Researcher: The surface this minibinder covers belongs to an N-acetyltransferase from Actinomycetes, and takes in a loop, the helix that follows it and some nearby strands.

Target sequence: MINAAAVAATPTLTGERIRLVPLGPQHSDAVFESLSDPESARLTGTHRTFTRAEIDAYCASRAEQDDRLDWAIEDAVTGRYAGGISVNDIDADNETGGFRIDLVESYRGRGIGPEAVALMLGYLFDEVGLHRVGLEVYAFNPRAQRSYEKAGFVVEGRLPEALLWDGERVDTILMGQLRSDWQARRARRAGQTGDERGPEASSTSSVQRARPG

Starting binder: MTPFEERLADIFRRRGLTDPAEIARLVSTVRARYRRRRRARRRGIPADDDLTEAQAERLINDLIGYYIII

Folding the sequences together gives this model.
């Protein structure tokens, strides 16, 4: 049984280079600007644009939600908005959830994405009690797929031609990770010494999308 | 148009959407997602017309979070 209080209480999670802070009204400017980036839209398969009023309402409402987690990723040194990471489609009966992440362009390729995912997975597996976490990544984003593989996700399936973008059909790749596998990897890392803390391998610029309704 | 659908459309208009075809598609999407949630939960969830304004706003905000990465 998952911890419903842990879903409702989106805590700040502190890493080395970033903090995951609860998404709120103070992030509206940065969220709106980040959604203007055409490459972000492409990598996430996002077909619509949003008004400022829509984003303001969304950011203002996050403290009241109890069925998903929404974080801003903030640079731990400067406090600047580096991106967003959200957990959605939480299924309490099956103890599963999905997540999405996107980074502001200037923060990609600096190890920020992997650190954000690791902080989120620790919370989801240890505090929320999810059994598995899933994601979708589009075939034109192999950098993100490789980043997720390094984070312990494995390919579980492929939806051929499920995305239509700029007149082209693109496969959706399904990936997942089990709590037991995550715990085993963490135990191996804890038993090792040396340079494996906080690798600066890659950023993640893809998101999990549920299919349009 | 049902009262539920009209309430959703009004919220979209107040948030600055102007294209009636786009609003209609978004309203249909929100309703489809809501009905899917009702069927999946097995617990008593309000009928479409019993939702408050605040509940309708939450449904629309959840749709935004579905499409964006944050």
């Amino acid at each position: 049984m998952i911890n419903a209080a842990a879903v409702a209480a989106t805590p700040t999670l502190t890493g080395e280079r970033i903090r995951l802070v609860p998404l709120g009204p103070q992030h509206s400017d940065a969220v709106f600007e980040s959604l203007s980036d055409p490459e972000s839209a492409r990598l996430t398969g996002t077909h619509r644009t949003f008004t400022r009023a829509e984003i303001d309402a969304y950011c203002a409402s996050r403290a009241e939600q109890d069925d998903r987690l929404d974080w801003a990723i903030e640079d731990a040194v400067t406090g600047r908005y580096a991106g967003g990471i959200s957990v959605n489609d939480i299924d309490a009966d099956n103890e599963t959830g999905g997540f999405r992440i996107d980074l502001v362009e200037s923060y990609r390729g600096r190890g920020i994405g992997p650190e954000a995912v690791a902080l989120m997975l620790g919370y989801l597996f240890d505090e929320v009690g999810l059994h598995r976490v899933g994601l979708e990544v589009y075939a034109f984003n192999p950098r993100a797929q490789r980043s997720y593989e390094k984070a312990g996700f494995v390919v579980e399936g492929r939806l051929p031609e499920a995305l239509l973008w700029d007149g082209e059909r693109v496969d959706t790749i399904l990936m997942g990770q089990l709590r037991s596998d995550w715990q085993a990897r963490r135990a191996r890392r804890a038993g090792q010494t040396g340079d494996e803390r906080g690798p600066e391998a890659s950023s993640t610029s893809s998101v999990q999308r549920a299919r349009p309704g | 148009m049902t009262p539920f659908e009209e309430r959703l459309a009004d919220i979209f208009r107040r948030r600055g959407l102007t294209d009636p075809a786009e609003i209609a598609r978004l309203v249909s999407t929100v309703r489809a997602r809501y009905r899917r949630r009702r069927r999946a939960r097995r617990r008593g969830i309000p009928a479409d017309d019993d939702l408050t304004e605040a509940q309708a706003e939450r449904l629309i905000n959840d749709l935004i979070g579905y499409y964006i990465i944050i």

Modeller: All the structures and changes in binding discussed here are computed, not measured. At the outset, the binder's R15 and L17 lie against target E54, while its L26 and Y67 rest on target R48. On the binder's third helix, I64 sits against target F50, E54 and Y58, and N61 hydrogen-bonds to target S61. This design is the running best until a variant surpasses it.

Researcher: What does R15K/R36A do to the binder?

Modeller: It is expected to reduce affinity. On the first helix, K15 keeps arginine's backbone hydrogen bond to target T51 and its contact with E54. Position 36, on the second helix, has no lasting contact with either side chain. The binder shifts, bringing its I68 against target I55 and breaking the bond from its N61 to target S61. This variant cannot separate the replacements.

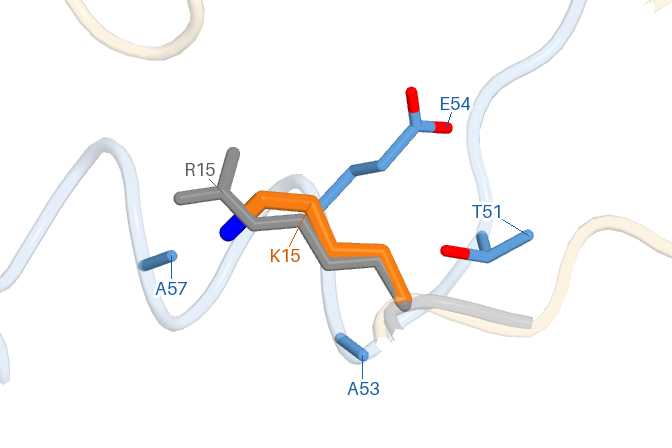
R15K beside target T51, A53, E54 and A57, with the old side chain gray, the new one orange and target residues blue. The close-ups each come from a single predicted structure, whose polar contacts are dashed; some don't hold up in repeat predictions, and the text doesn't count them.

Researcher: And R58K, on the third helix?

Modeller: That is predicted to be harmless, with no clear benefit. Arginine makes no consistent contact, whereas lysine forms a hydrogen bond to target Q65 and a salt bridge with D67. Exposed polar pairs compete with water, which may be why they add so little. The starting design stays.

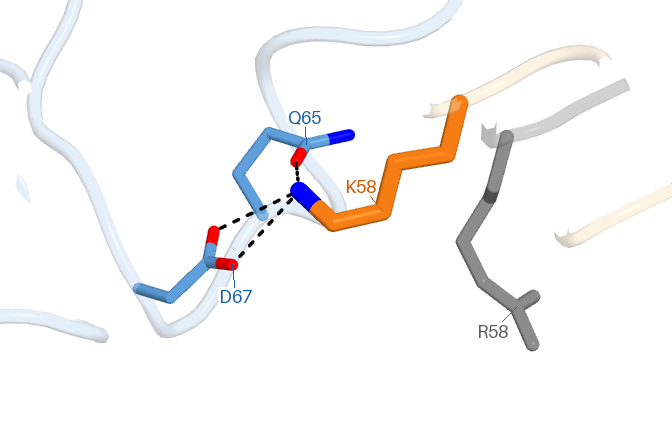
R58K with target Q65 and D67.

Researcher: How does R15I/N61E fare?

Modeller: It is strongly disfavored by the calculation. The binder can no longer be placed reliably, so there are no new contacts to interpret. Isoleucine removes a positive charge near target E54, and glutamate puts a longer, charged group where asparagine bonded to target S61. Either or both could be responsible.

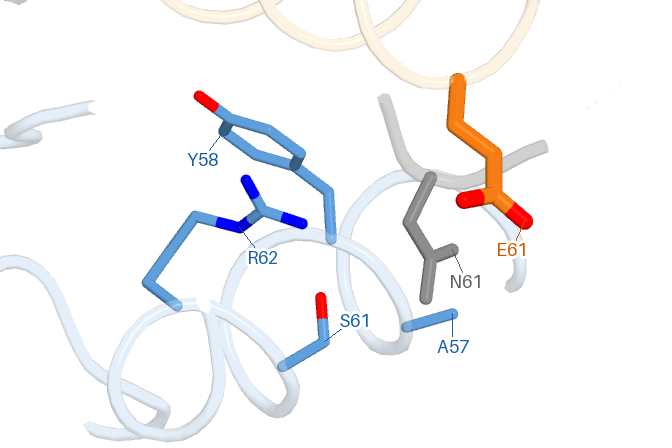
N61E with target A57, Y58, S61 and R62.

Researcher: What about R15K alone?

Modeller: Lysine by itself is predicted to be harmful. It retains the contacts with target T51 and E54, while the binder moves and its I69 settles against target G84, I85 and R100. Those contacts don't explain the loss. Arginine's broad, flat charged group may simply suit this spot better.

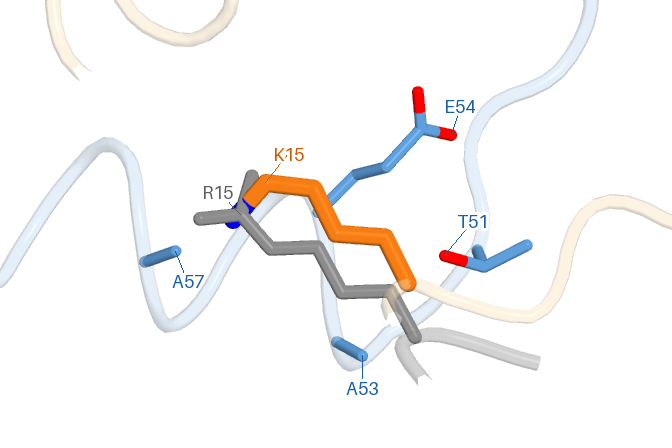
R15K with target T51, A53, E54 and A57.

Researcher: And R15V?

Modeller: Valine is expected to reduce affinity sharply, and the binder's position again becomes uncertain. Like isoleucine, it is uncharged, branches close to the backbone and lacks arginine's reach. Since lysine costs less, I infer that length and positive charge matter beside target E54.

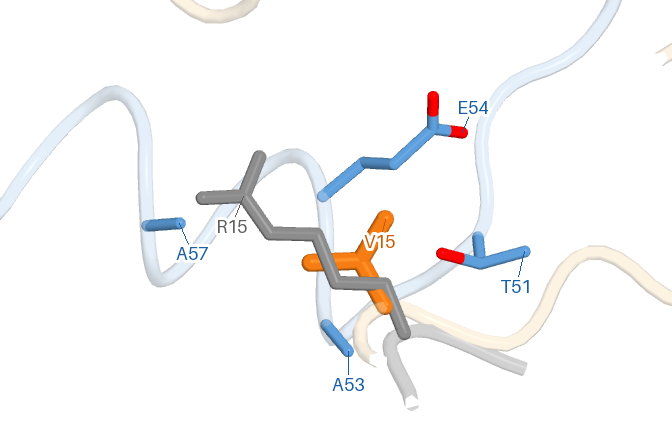
R15V with target T51, A53, E54 and A57.

Researcher: What happens with R58K/I69L?

Modeller: The calculation favors it, and it becomes the running best. K58 again engages target Q65 and D67. In the binder's tail, I69 only grazed target I101 and D102, but L69 lies against G84 and bonds through its backbone to R100. The binder shifts, letting its I70 contact target T44 and pair backbones with I101. Because R58K alone changed little, leucine is the likelier cause, perhaps because branching farther from the backbone fits these strands.

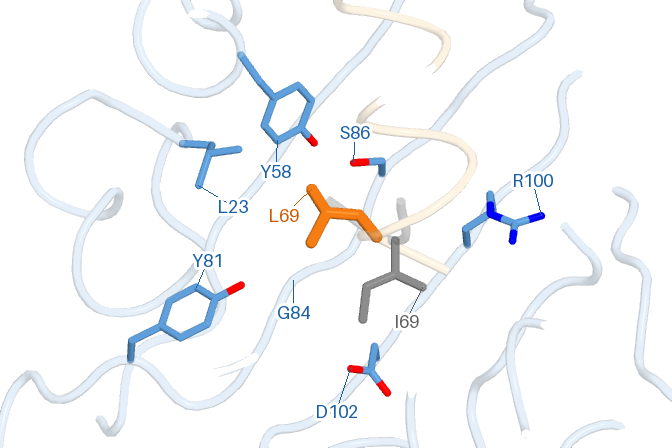
I69L with target L23, Y58, Y81, G84, S86, R100 and D102.

Researcher: What does D62L do on the third helix?

Modeller: It is predicted to be harmful. In the running best, the binder's D62 forms a salt bridge with target R62, despite lying near the similarly charged D67. Leucine gives up that bridge and only brushes target Q65 and D67. The binder moves, gaining a bond from its G65 backbone to target R68 but losing K58's polar contacts and the bond from its Y66 backbone to target R100. Aspartate's attraction apparently outweighs its repulsion.

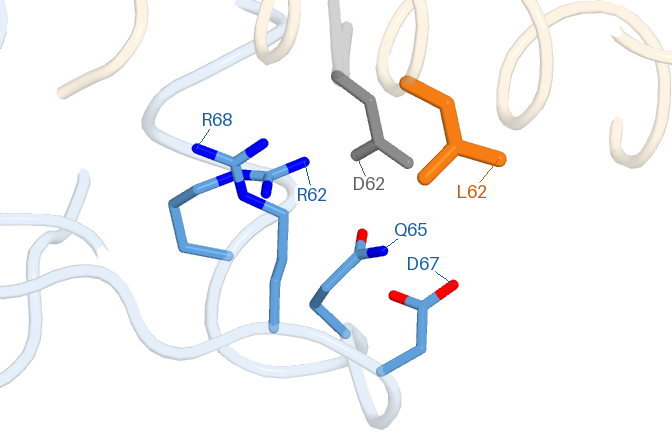
D62L with target R62, Q65, D67 and R68.

Researcher: How about R37L/I64Y?

Modeller: That pair is disfavored by the calculation. Position 37, on the second helix, has no stable contact before or after. Y64 keeps isoleucine's contacts with target F50, E54 and Y58 and adds a hydrogen bond to E54. The binder's Y66 gains contacts with target N88 and D89, but both Y66 and L69 lose their backbone bonds to target R100, and N61 leaves target Y58. The larger ring may displace the tail, though neither replacement is isolated.

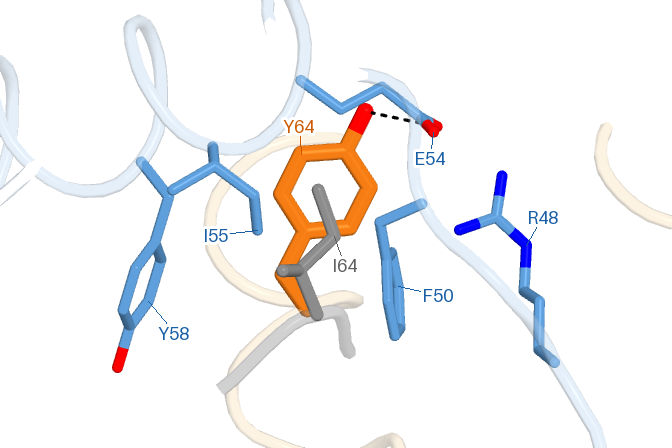
I64Y with target R48, F50, E54, I55 and Y58.

Researcher: And L17K/D62W?

Modeller: The expected effect is reduced affinity. In the loop after the first helix, K17 keeps leucine's contact with target E54, adding a salt bridge to it and a hydrogen bond to the T49 backbone. W62, however, loses the bridge to target R62 and scarcely reaches Q65 and D67. The binder shifts, K58 loses its partners and N61 leaves target Y58. This resembles D62L, so the lysine's own effect is unclear.

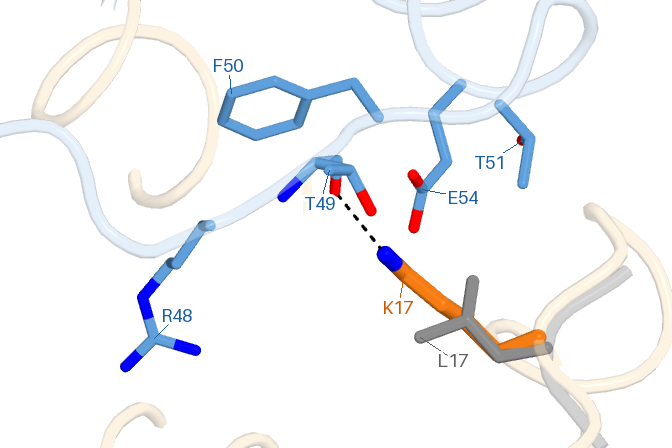
L17K with target R48, T49, F50, T51 and E54.

Researcher: What comes of F12Y/I70V?

Modeller: It is predicted to be about neutral, so the running best stands. On the first helix, either ring at position 12 only skims the target near E54. At the binder's tip, valine keeps target T44 and reaches T204, but gives up isoleucine's packing and backbone pairing with I101 and D102. The binder's R41 gains a hydrogen bond to the target's I90 backbone, so gains and losses may cancel.

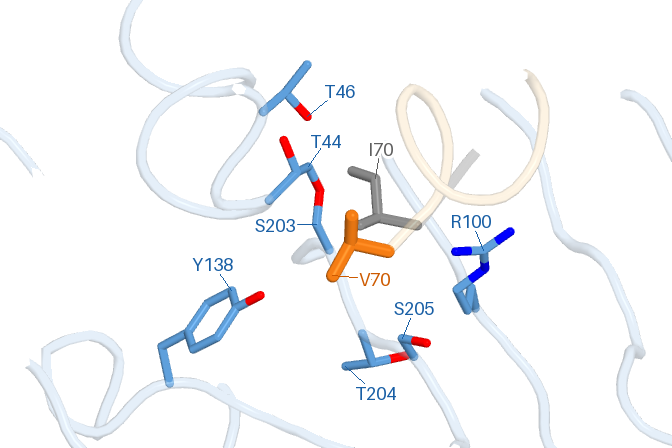
I70V with target T44, T46, R100, Y138, S203, T204 and S205.

Researcher: What about I70Q?

Modeller: Glutamine is expected to enhance affinity and joins the running best. It keeps the contact with target T44, and its backbone bonds to R100 in place of isoleucine's contacts with I101 and D102. That exchange doesn't obviously explain the gain. A flexible polar side chain may be more comfortable at a chain end that probably remains partly in water.

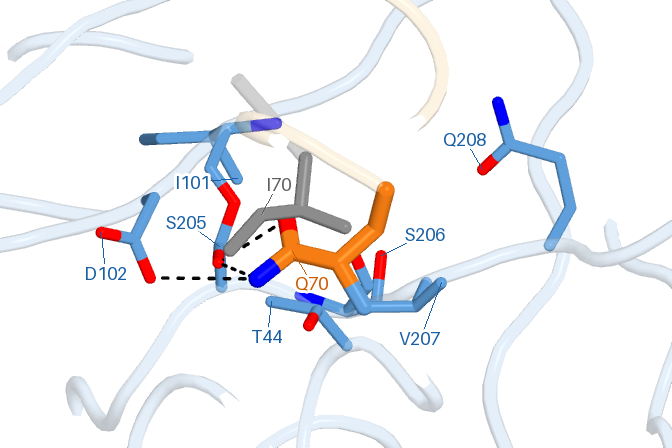
I70Q with target T44, I101, D102, S205, S206, V207 and Q208.

Researcher: How does L17R/Q70Y compare?

Modeller: The calculation disfavors it. Where leucine rested on target E54, R17 forms a salt bridge, also touching T51 and bonding to the T49 backbone. Y70 loses glutamine's hold on target T44 and R100, making only glancing contacts. The binder shifts, and its D62 salt bridge goes, along with hydrogen bonds from K58 and Y66. The ring may be too bulky for the tip, but arginine could share the blame.

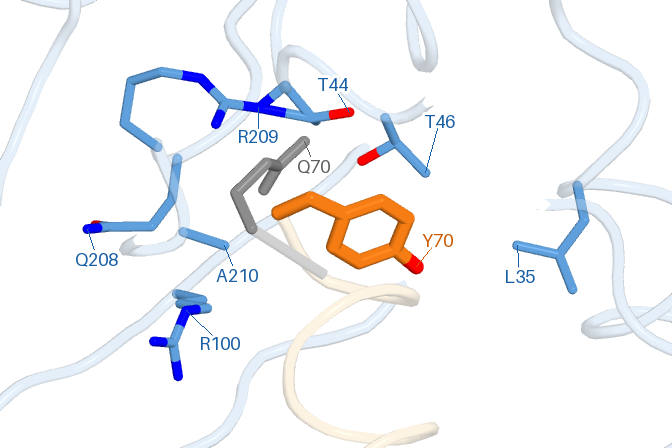
Q70Y with target L35, T44, T46, R100, Q208, R209 and A210.

Researcher: And D62A?

Modeller: Alanine is predicted to be very harmful. The bridge to target R62 disappears with nothing in its place. The binder's K58 again lets go of target Q65 and D67, and its Y66 loses the bond to target R100. Small and large side chains now both fare worse here, which points to the missing negative charge more than to crowding.

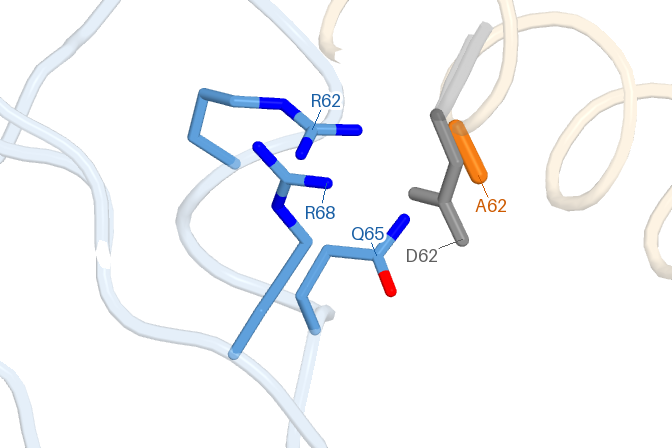
D62A with target R62, Q65 and R68.

Researcher: What does F12Y/Y67H give?

Modeller: It is predicted to be helpful, and both replacements enter the running best. Position 12 remains at the fringe of target E54. At the end of the third helix, H67 keeps tyrosine's contact with target F50 but drops those with R48 and T46. The binder's E22 now forms a salt bridge with target R48, and its R41 meets target D91. The smaller ring may free R48 for that bridge, though histidine is never tested alone.

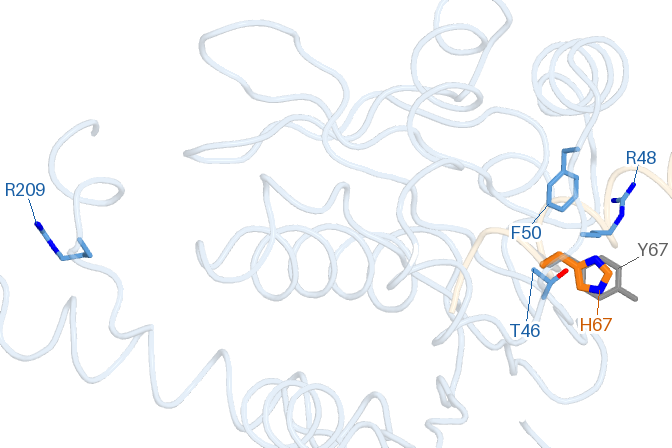
Y67H with target T46, R48, F50 and R209.

Researcher: What about R42M/N61D?

Modeller: Those are expected to reduce affinity. In the loop after the second helix, M42 just grazes target I90, where arginine had no firm contact. D61 preserves asparagine's contacts with target Y58 and S61. Elsewhere the binder's L17 and K58 gain some packing, but its R41 leaves target D91 and its Q70 loses a backbone pairing with target I101 seen in the running best. Both replacements make the binder more negative, which might matter, but the cause is unresolved.

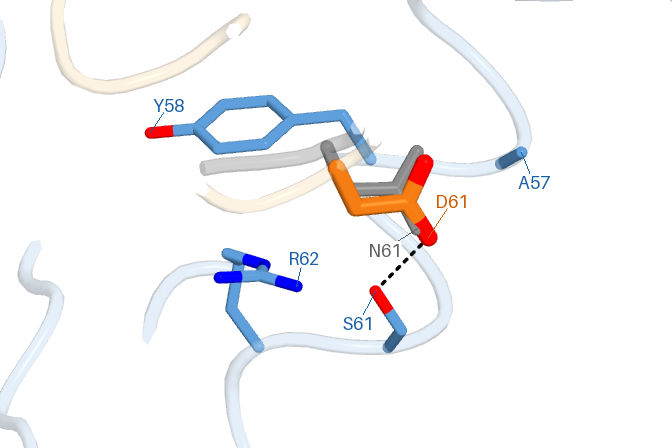
N61D with target A57, Y58, S61 and R62.

Researcher: And L26D, on the second helix?

Modeller: It is expected to leave affinity roughly unchanged, so leucine stays. Aspartate still lies against target R48 and adds a salt bridge to it, but the binder's E22 loses its own. The arginine seems merely to swap partners.

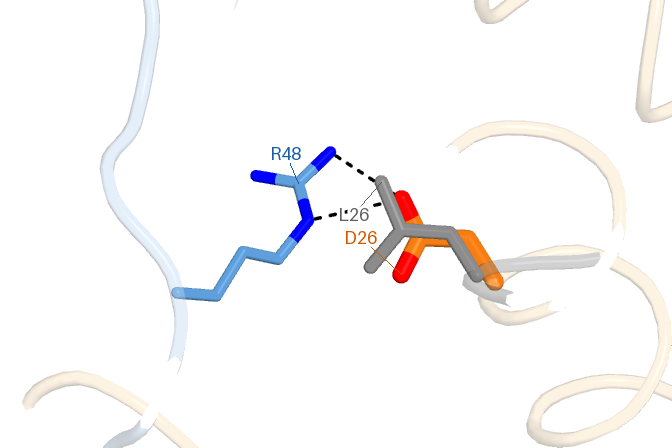
L26D with target R48.

Researcher: How does L17P/E22D fare?

Modeller: The calculation disfavors it heavily. Proline has only a faint contact with target T51 and E54, where leucine sat against E54, and D22 loses glutamate's salt bridge with target R48. Proline may constrain the loop and aspartate may be too short, but their effects cannot be separated.

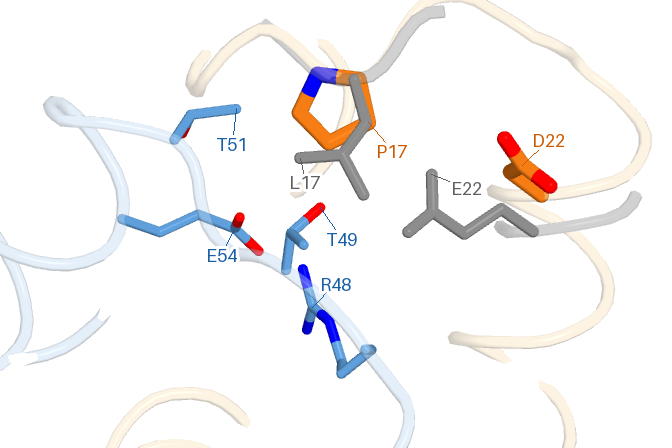
L17P/E22D with target R48, T49, T51 and E54.

Researcher: Which design is best overall?

Modeller: The one carrying F12Y/R58K/Y67H/I69L/I70Q. It is predicted to bind far better than the start, and its interface is modelled with confidence.

Final binder: MTPFEERLADIYRRRGLTDPAEIARLVSTVRARYRRRRRARRRGIPADDDLTEAQAEKLINDLIGYHILQ

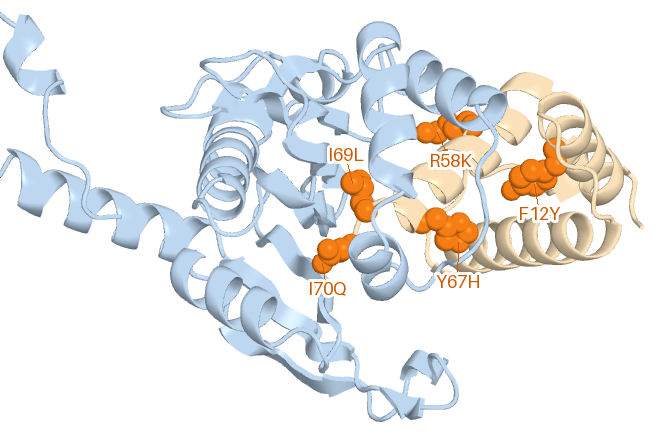
The whole final complex, with the target pale blue, the binder pale orange and side chains that differ from the start as orange spheres.

Researcher: So what does this target want from a binder?

Modeller: The predictions favor a nonpolar center ringed by complementary charges. The binder's I64, H67 and I68 gather around target F50, with both isoleucines also meeting Y58. In the tail, leucine at 69 fits against the strands at target G84 and R100 to D102, and polar glutamine is favored at 70.

The clearest preferences are arginine at binder position 15, beside target E54, and aspartate at 62, which ends up bridging target R62 and R68. Target R48 takes an acidic partner, either glutamate at 22 or aspartate at 26. The binder's R37, R41 and K58 face target D89, D91 and D67, though their individual worth is unproven.

The predictions argue against replacing R15, especially with a short branched residue, and against losing the charge at 62. Tyrosine at 64 or 70, acids at 61, and proline or positive charges at 17 also warrant caution, although each appears only alongside another replacement. A new hydrogen bond or salt bridge is no guarantee of better predicted binding, especially when existing contacts are lost with it.